Interviewer: The target is a toxin from Sphingomonadaceae, possibly a single domain of it: MTSIAFAPGARNDLIDIWSYTFDHWGVEQADAYTADIHAALHAAADQSPKAQSINMVRAGYWRIRTGSHICYFTRADKDIIVMRILHERMDAASIL

The starting nanobody, numbered sequentially, is: QVQLVESGGGLVQPGGSLRLSCAASGSRSGFYIMGWYRQAPGEQRESVASMILGIILEYADSVKGRFTISRDNAKNTVALQMNSLKPEDTAVYYCHAESGRRGKREDYWGQGTQVTVSS

Predicted starting complex, target first:
Amino acid sequence: MTSIAFAPGARNDLIDIWSYTFDHWGVEQADAYTADIHAALHAAADQSPKAQSINMVRAGYWRIRTGSHICYFTRADKDIIVMRILHERMDAASIL
Amino acid sequence: QVQLVESGGGLVQPGGSLRLSCAASGSRSGFYIMGWYRQAPGEQRESVASMILGIILEYADSVKGRFTISRDNAKNTVALQMNSLKPEDTAVYYCHAESGRRGKREDYWGQGTQVTVSS
């Protein structure tokens, strides 16, 4: 059974995204947006073609877009480990 | 004022099941982490299971495969389904939540509910 784990950076990113969305658009939008992130991560764990290897940028890393954010993760057996969830306008190469 | 109210504890025989529930209220910023801790007499409080926003964060190794954490549609209620209970699961179970603004997080605790697994 596949599972999704969150590194400390990704955990904080998810909280920040939820809180930002909550502050601007309320709880229903915040929950819906973070549910979309979760669904994208499940798709990535299920080998979705939308998940892209970025080995040339950082060895072992993958990414998948959801909304205005990009989830960066690694794979361990059948699990994924989410390393960061960054806004699309951020420079991932500098941050990762 | 933040309040966490646990329910569902009790006495059960080994191999039995219980379902704990926790209702959280009073936060303007919502509760992004909710979970369960337990403390047996003479022992330190230990994490049992936790969720971030509806995503399972972790389970204690001793409860994996037997306990299931879930969050209600309201997002402010968390439940712990405890199956295949053992005497070593006997403890006071505490609801835990994290809330607060960015950079100013606070932990909240319920008063606890007793779970006793005995013949």

Designer: All structures and outcomes here are model predictions, untested by experiment.

Interviewer: True or false: I to V at position 33 with L to Y at 53 changes binding very little.

Designer: True, as predicted. In CDR2, L53 rests against the target's L14, W18 and T34, while tyrosine keeps only W18. CDR1 position 33 grazes the target either way. The starting design stays.

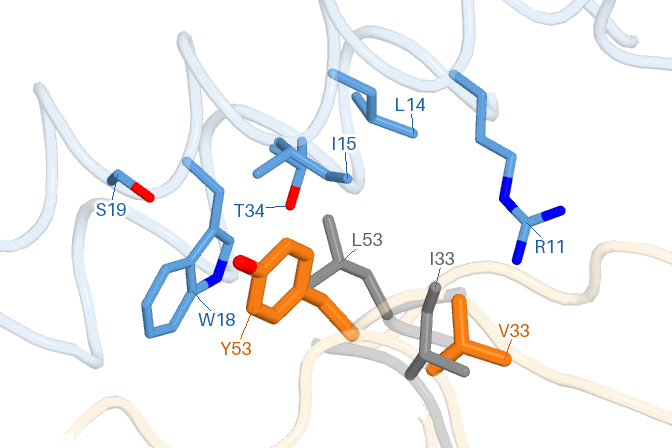
Replacements L53Y and I33V near target L14, W18 and T34, with old side chains gray, new ones orange and target residues blue. The close-ups each come from a single predicted structure, whose polar contacts are dashed; a bond that most other predictions lack is treated as absent in the text.

Interviewer: Should Y to N at 32, R to M at 102 and R to Y at 105 go into affinity maturation?

Designer: No, they seem to undermine binding. Y32 and R105 lie against target I15, R105 hydrogen-bonds to target N12, and R102 forms a salt bridge with target D16. The mutant has no reliable pose, so its contacts are unknown.

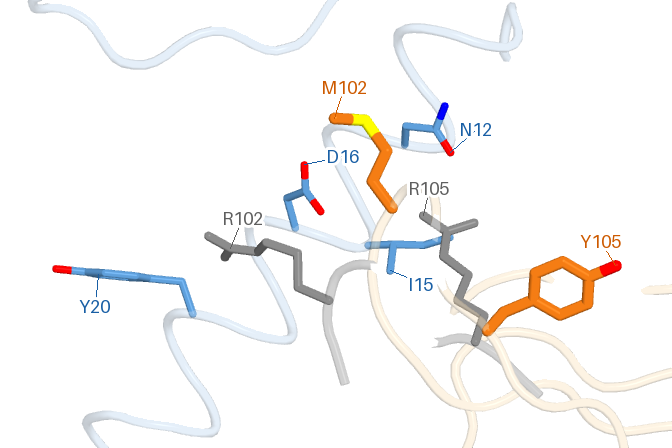
R102M and R105Y overlaid on the earlier pose, near target N12, I15 and D16.

Interviewer: Do S to G at 29, Y to W at 32 and R to Y at 105 help or hurt?

Designer: They are predicted to hurt, again leaving the pose uncertain. Both this mutant and the previous one alter the binder's Y32 and R105, suggesting that their hold around target I15 matters.

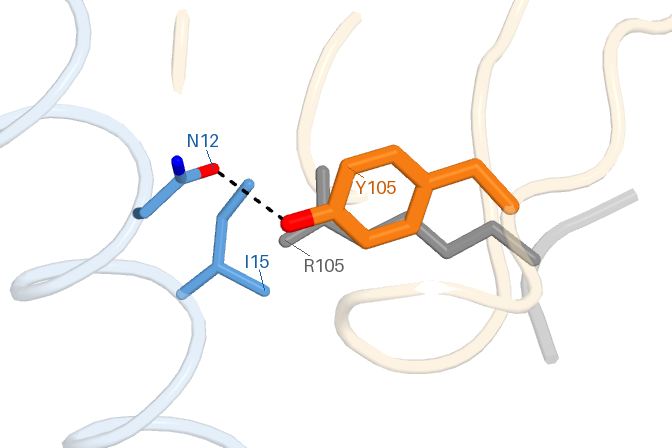
R105Y near target N12 and I15.

Interviewer: Suppose we introduce I to K at 52. What happens to binding?

Designer: Probably little. CDR2 position 52 loses its contact with target I15, but the binder shifts and its L53 picks up I15, perhaps compensating. We keep isoleucine.

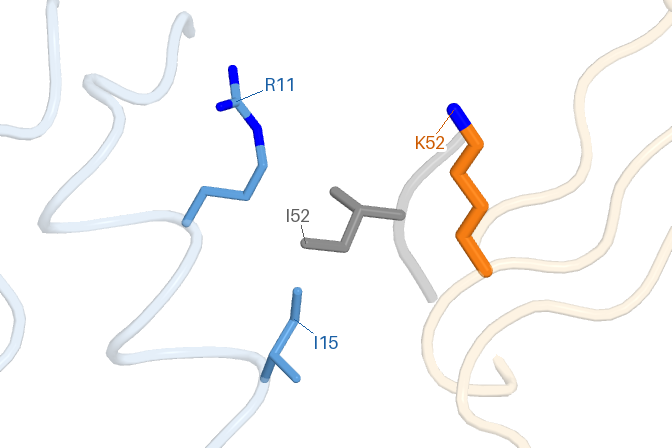
I52K near target R11 and I15.

Interviewer: Does S to G at 29 with S to T at 99 make a better binder?

Designer: No, it is predicted to be on par, and isn't kept. Position 29 still only brushes target W18 and F22, and CDR3 position 99 makes no lasting contact.

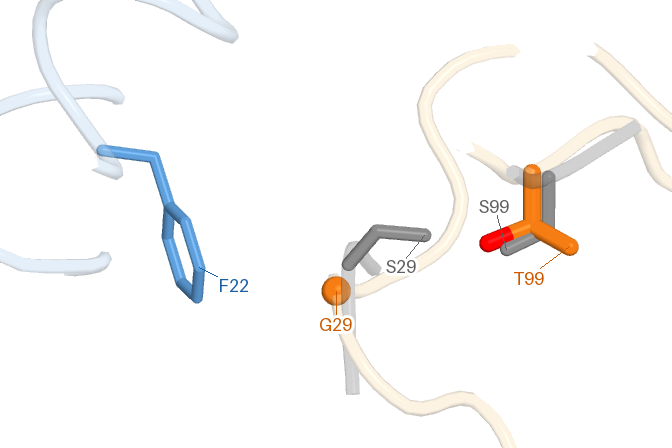
S29G and S99T near target F22.

Interviewer: How does binding shift, if at all, with I to F at 55?

Designer: Predicted binding rises sharply. This CDR2 residue already sits against F6 on a target strand and H38 on a helix, and phenylalanine also reaches L14. The larger ring probably fills this mostly hydrophobic patch better. This becomes the best design so far.

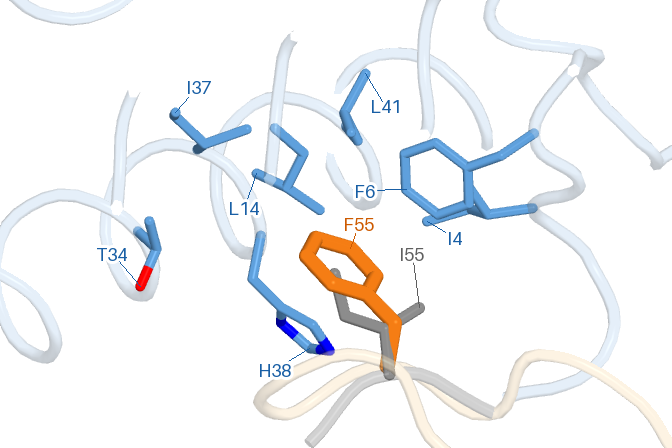
I55F among target F6, L14 and H38.

Interviewer: True or false: G to T at 30, F to Q at 31 and F to L at 55 barely change binding.

Designer: False, predicted binding deteriorates greatly. T30 settles against target W18, but Q31 loses touch with it, L55 no longer reaches target L14, and the binder's L53 leaves target T34. That fits a preference for a ring at 55, though the CDR1 replacements may contribute.

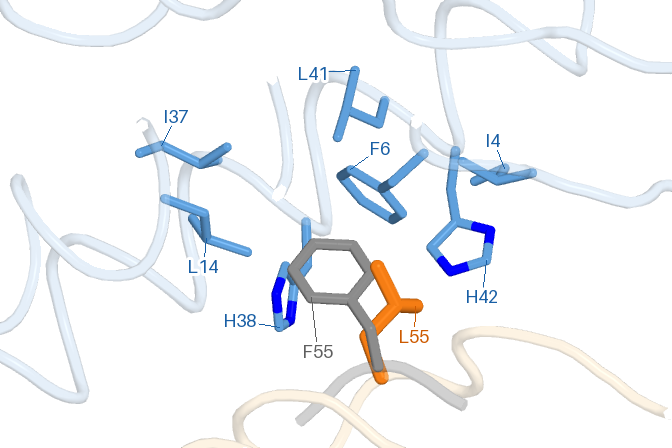
F55L among target F6, L14 and H38.

Interviewer: Should G to K at 100 go forward?

Designer: Yes, it seems to boost binding, and we keep it. Glycine makes no steady contact from this CDR3 position. Lysine pairs its positive charge with target D16 and lies against target S19, to which its backbone also hydrogen-bonds.

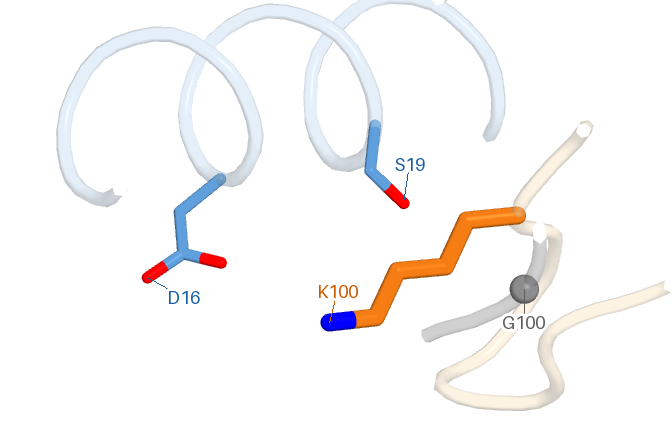
G100K near target D16 and S19.

Interviewer: Do R to G at 28 and S to I at 29 help or hurt?

Designer: They hurt badly in the prediction, and no dependable pose emerges. The old contacts don't explain it: in CDR1, R28 has no stable partner and S29 just grazes target F22.

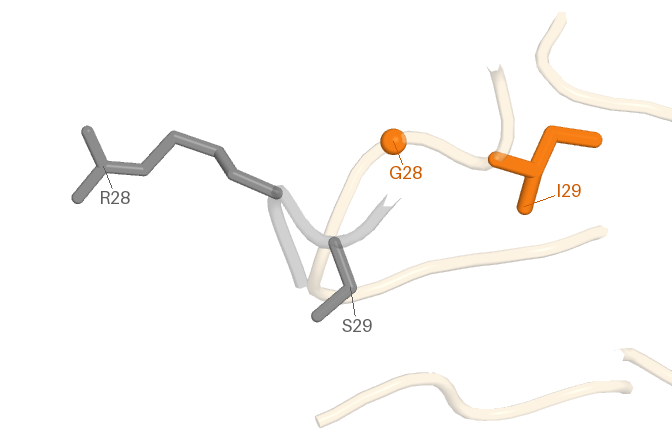
R28G and S29I overlaid on the earlier pose, with no target residue close enough to draw.

Interviewer: What if we introduce I to R at 52, L to R at 53 and G to V at 103?

Designer: Binding would probably weaken greatly, and the pose is unresolved. I52 lies against target R11 and I15, and L53 against target L14, W18 and T34. Arginines plausibly suit this largely nonpolar, positively edged surface poorly, but V103, replacing a glycine near target D23, could also matter.

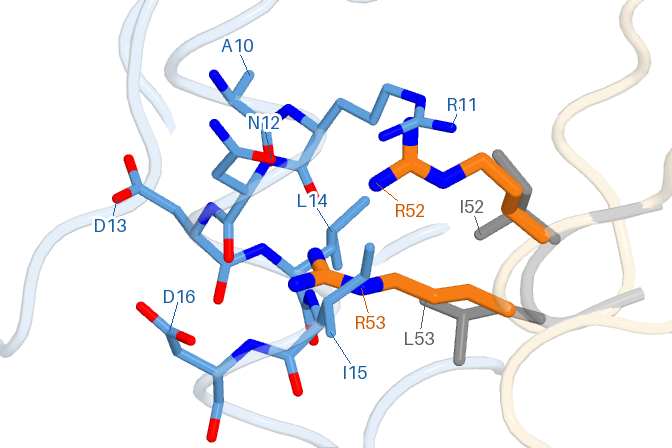
I52R and L53R overlaid on the earlier pose, near target R11, L14 and I15.

Interviewer: Do I to L at 52, G to S at 54 and R to Y at 102 beat the best design so far?

Designer: Yes, this is the better predicted binder, and all three stay. L52 retains target R11 and I15, while S54 makes no steady contact. R102 by now hydrogen-bonds through its backbone to target D23. Tyrosine keeps that, packs against D23 and bonds to its backbone, though the binder's K100 loses its bond to target S19. No replacement can be credited alone.

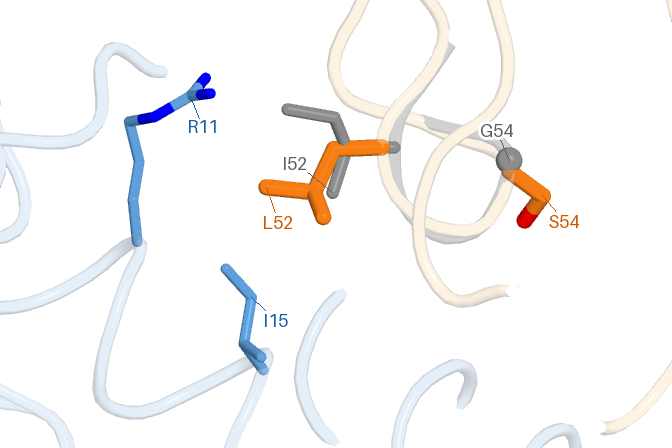
I52L and G54S near target R11 and I15.

Interviewer: How does binding shift with S to F at 29, F to Y at 31 and R to V at 101?

Designer: Steeply downward, by prediction. In CDR3, R101 rests on target F22 and forms a salt bridge with target D23, and valine does neither. Y31 reaches F22, but the pose moves, and the binder's K100 loses target D16 while Y32 loses target I15. The lost charge pairs are a plausible cause.

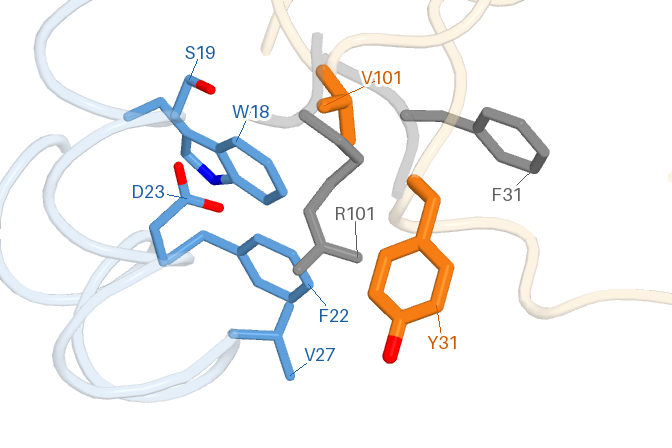
R101V and F31Y near target W18, F22 and D23.

Interviewer: True or false: S to R at 29 with I to S at 56 leaves binding much the same.

Designer: False, predicted binding deteriorates. I56 in CDR2 leans on target F6, a contact the small, polar serine loses. R29 only skims target F22 and V27, apparently offering little in return.

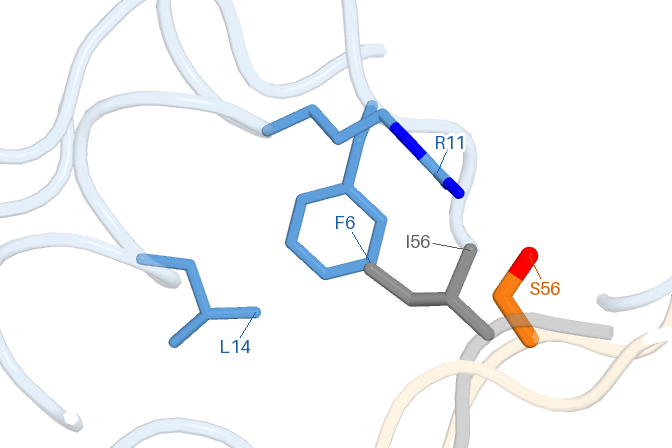
I56S near target F6, R11 and L14.

Interviewer: Should L to K at 52 and Y to F at 102 be included?

Designer: No, they seem to undermine binding severely. K52 puts a positive charge beside target R11, and F102 loses the hydrogen bond to target D23's backbone. Lysine at 52 was tolerated earlier, but with a shifted pose, so repulsion here is only a possible explanation.

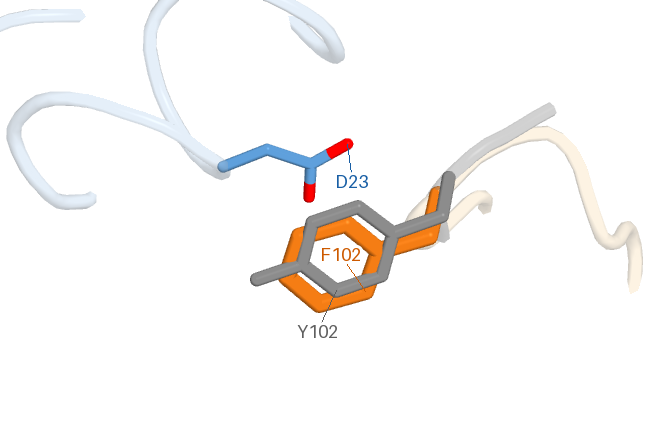
Y102F beside target D23.

Interviewer: Does Y to W at 32 help or hurt?

Designer: It is predicted to hurt considerably. Both rings contact target I15 and W18, and the binder's Y102 loses its bond to target D23's backbone. That hardly explains so large a drop, though tryptophan may be too bulky here.

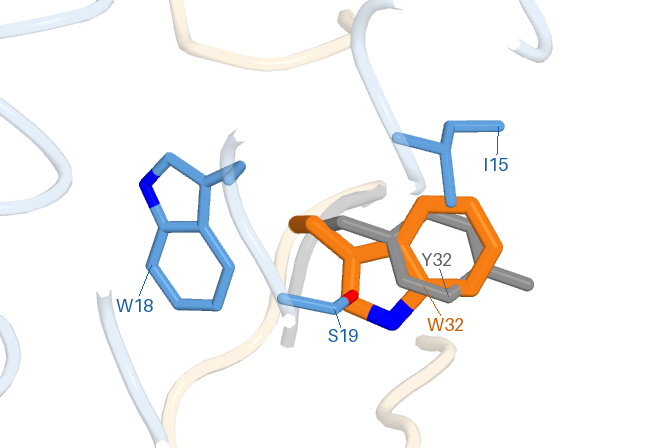
Y32W near target I15, W18 and S19.

Interviewer: Suppose we try F to R at 31 and I to Q at 33?

Designer: Binding would probably weaken. Position 31 brushes target W18 either way, and 33 loses only a faint touch on target R11. These hydrophobic residues might support CDR1's shape, but the contacts leave the cause open.

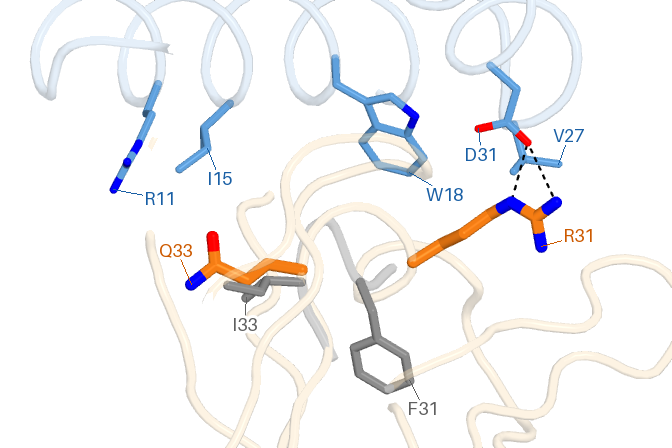
F31R and I33Q near target R11, I15 and W18.

Interviewer: Does L to S at 52 give a better binder?

Designer: No, a far poorer one in the prediction. Serine hydrogen-bonds to target R11 but gives up leucine's packing against R11 and I15. In this pose, a polar bond seems a poor trade for hydrophobic coverage.

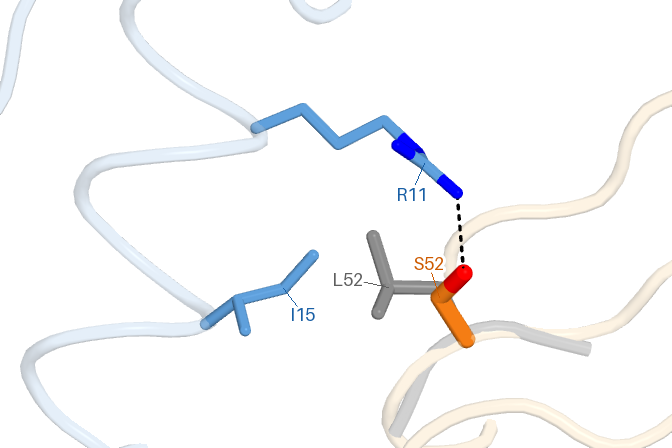
L52S near target R11 and I15.

Interviewer: How does binding shift with E to D at 58 and S to T at 99?

Designer: Upward, by prediction, so both stay. The shorter acid in CDR2 keeps the salt bridge with target R11, and T99 grazes target W18 and F22. The binder's I56 gains R11 and K100 regains its bond to target S19, while Y102 loses its bond to target D23's backbone. T99 appeared in a neutral mutant earlier, which hints at D58 without isolating it.

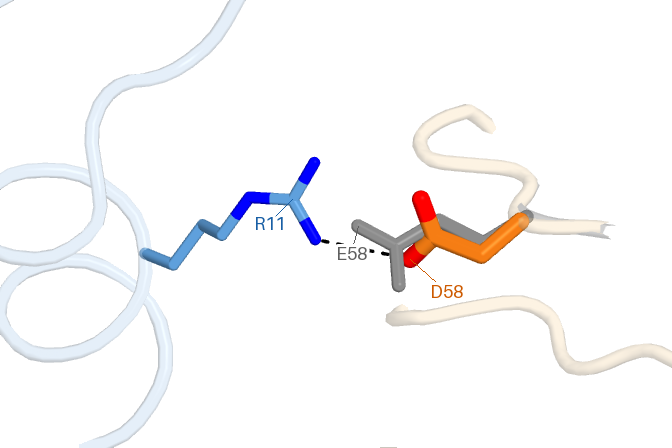
E58D beside target R11.

Interviewer: True or false: Y to F at 32 changes binding very little.

Designer: True, as modelled. Phenylalanine keeps target I15 and W18, and the binder's R105 gains contact with I15. The hydroxyl appears dispensable, but tyrosine stays.

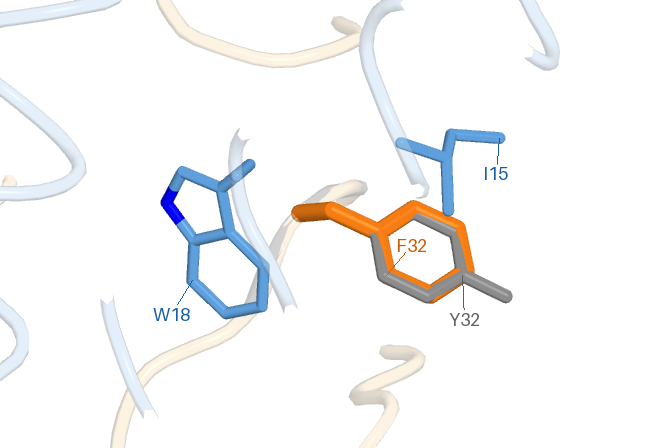
Y32F near target I15 and W18.

Interviewer: Which design is best overall?

Designer: The one carrying L52, S54, F55, D58, T99, K100 and Y102, with a confident modelled interface and far better predicted binding than the start: QVQLVESGGGLVQPGGSLRLSCAASGSRSGFYIMGWYRQAPGEQRESVASMLLSFILDYADSVKGRFTISRDNAKNTVALQMNSLKPEDTAVYYCHAETKRYGKREDYWGQGTQVTVSS

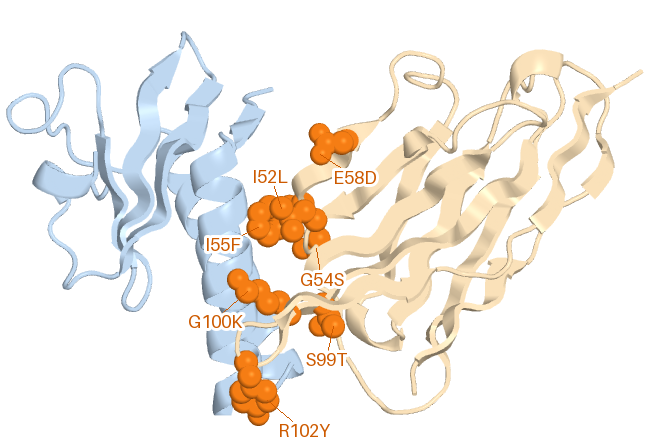
The final complex, with the target pale blue, the binder pale orange and side chains differing from the start as orange spheres.

Interviewer: What does this target want from a binder?

Designer: The predictions favor hydrophobic coverage flanked by complementary charges. On the binder, that means phenylalanine at 55 against target F6, L14 and H38, aliphatic residues at 52, 53 and 56, and tyrosine or phenylalanine at 32 against target I15 and W18. An acid at 58 meets target R11, K100 and R101 meet target D16 and D23, and Y102 packs on D23.

They disfavor tryptophan at 32 and serine at 52. Less certainly, since the replacements came in groups, they also disfavor positive charge crowding target R11, smaller side chains at 55 or 56, and losing R101.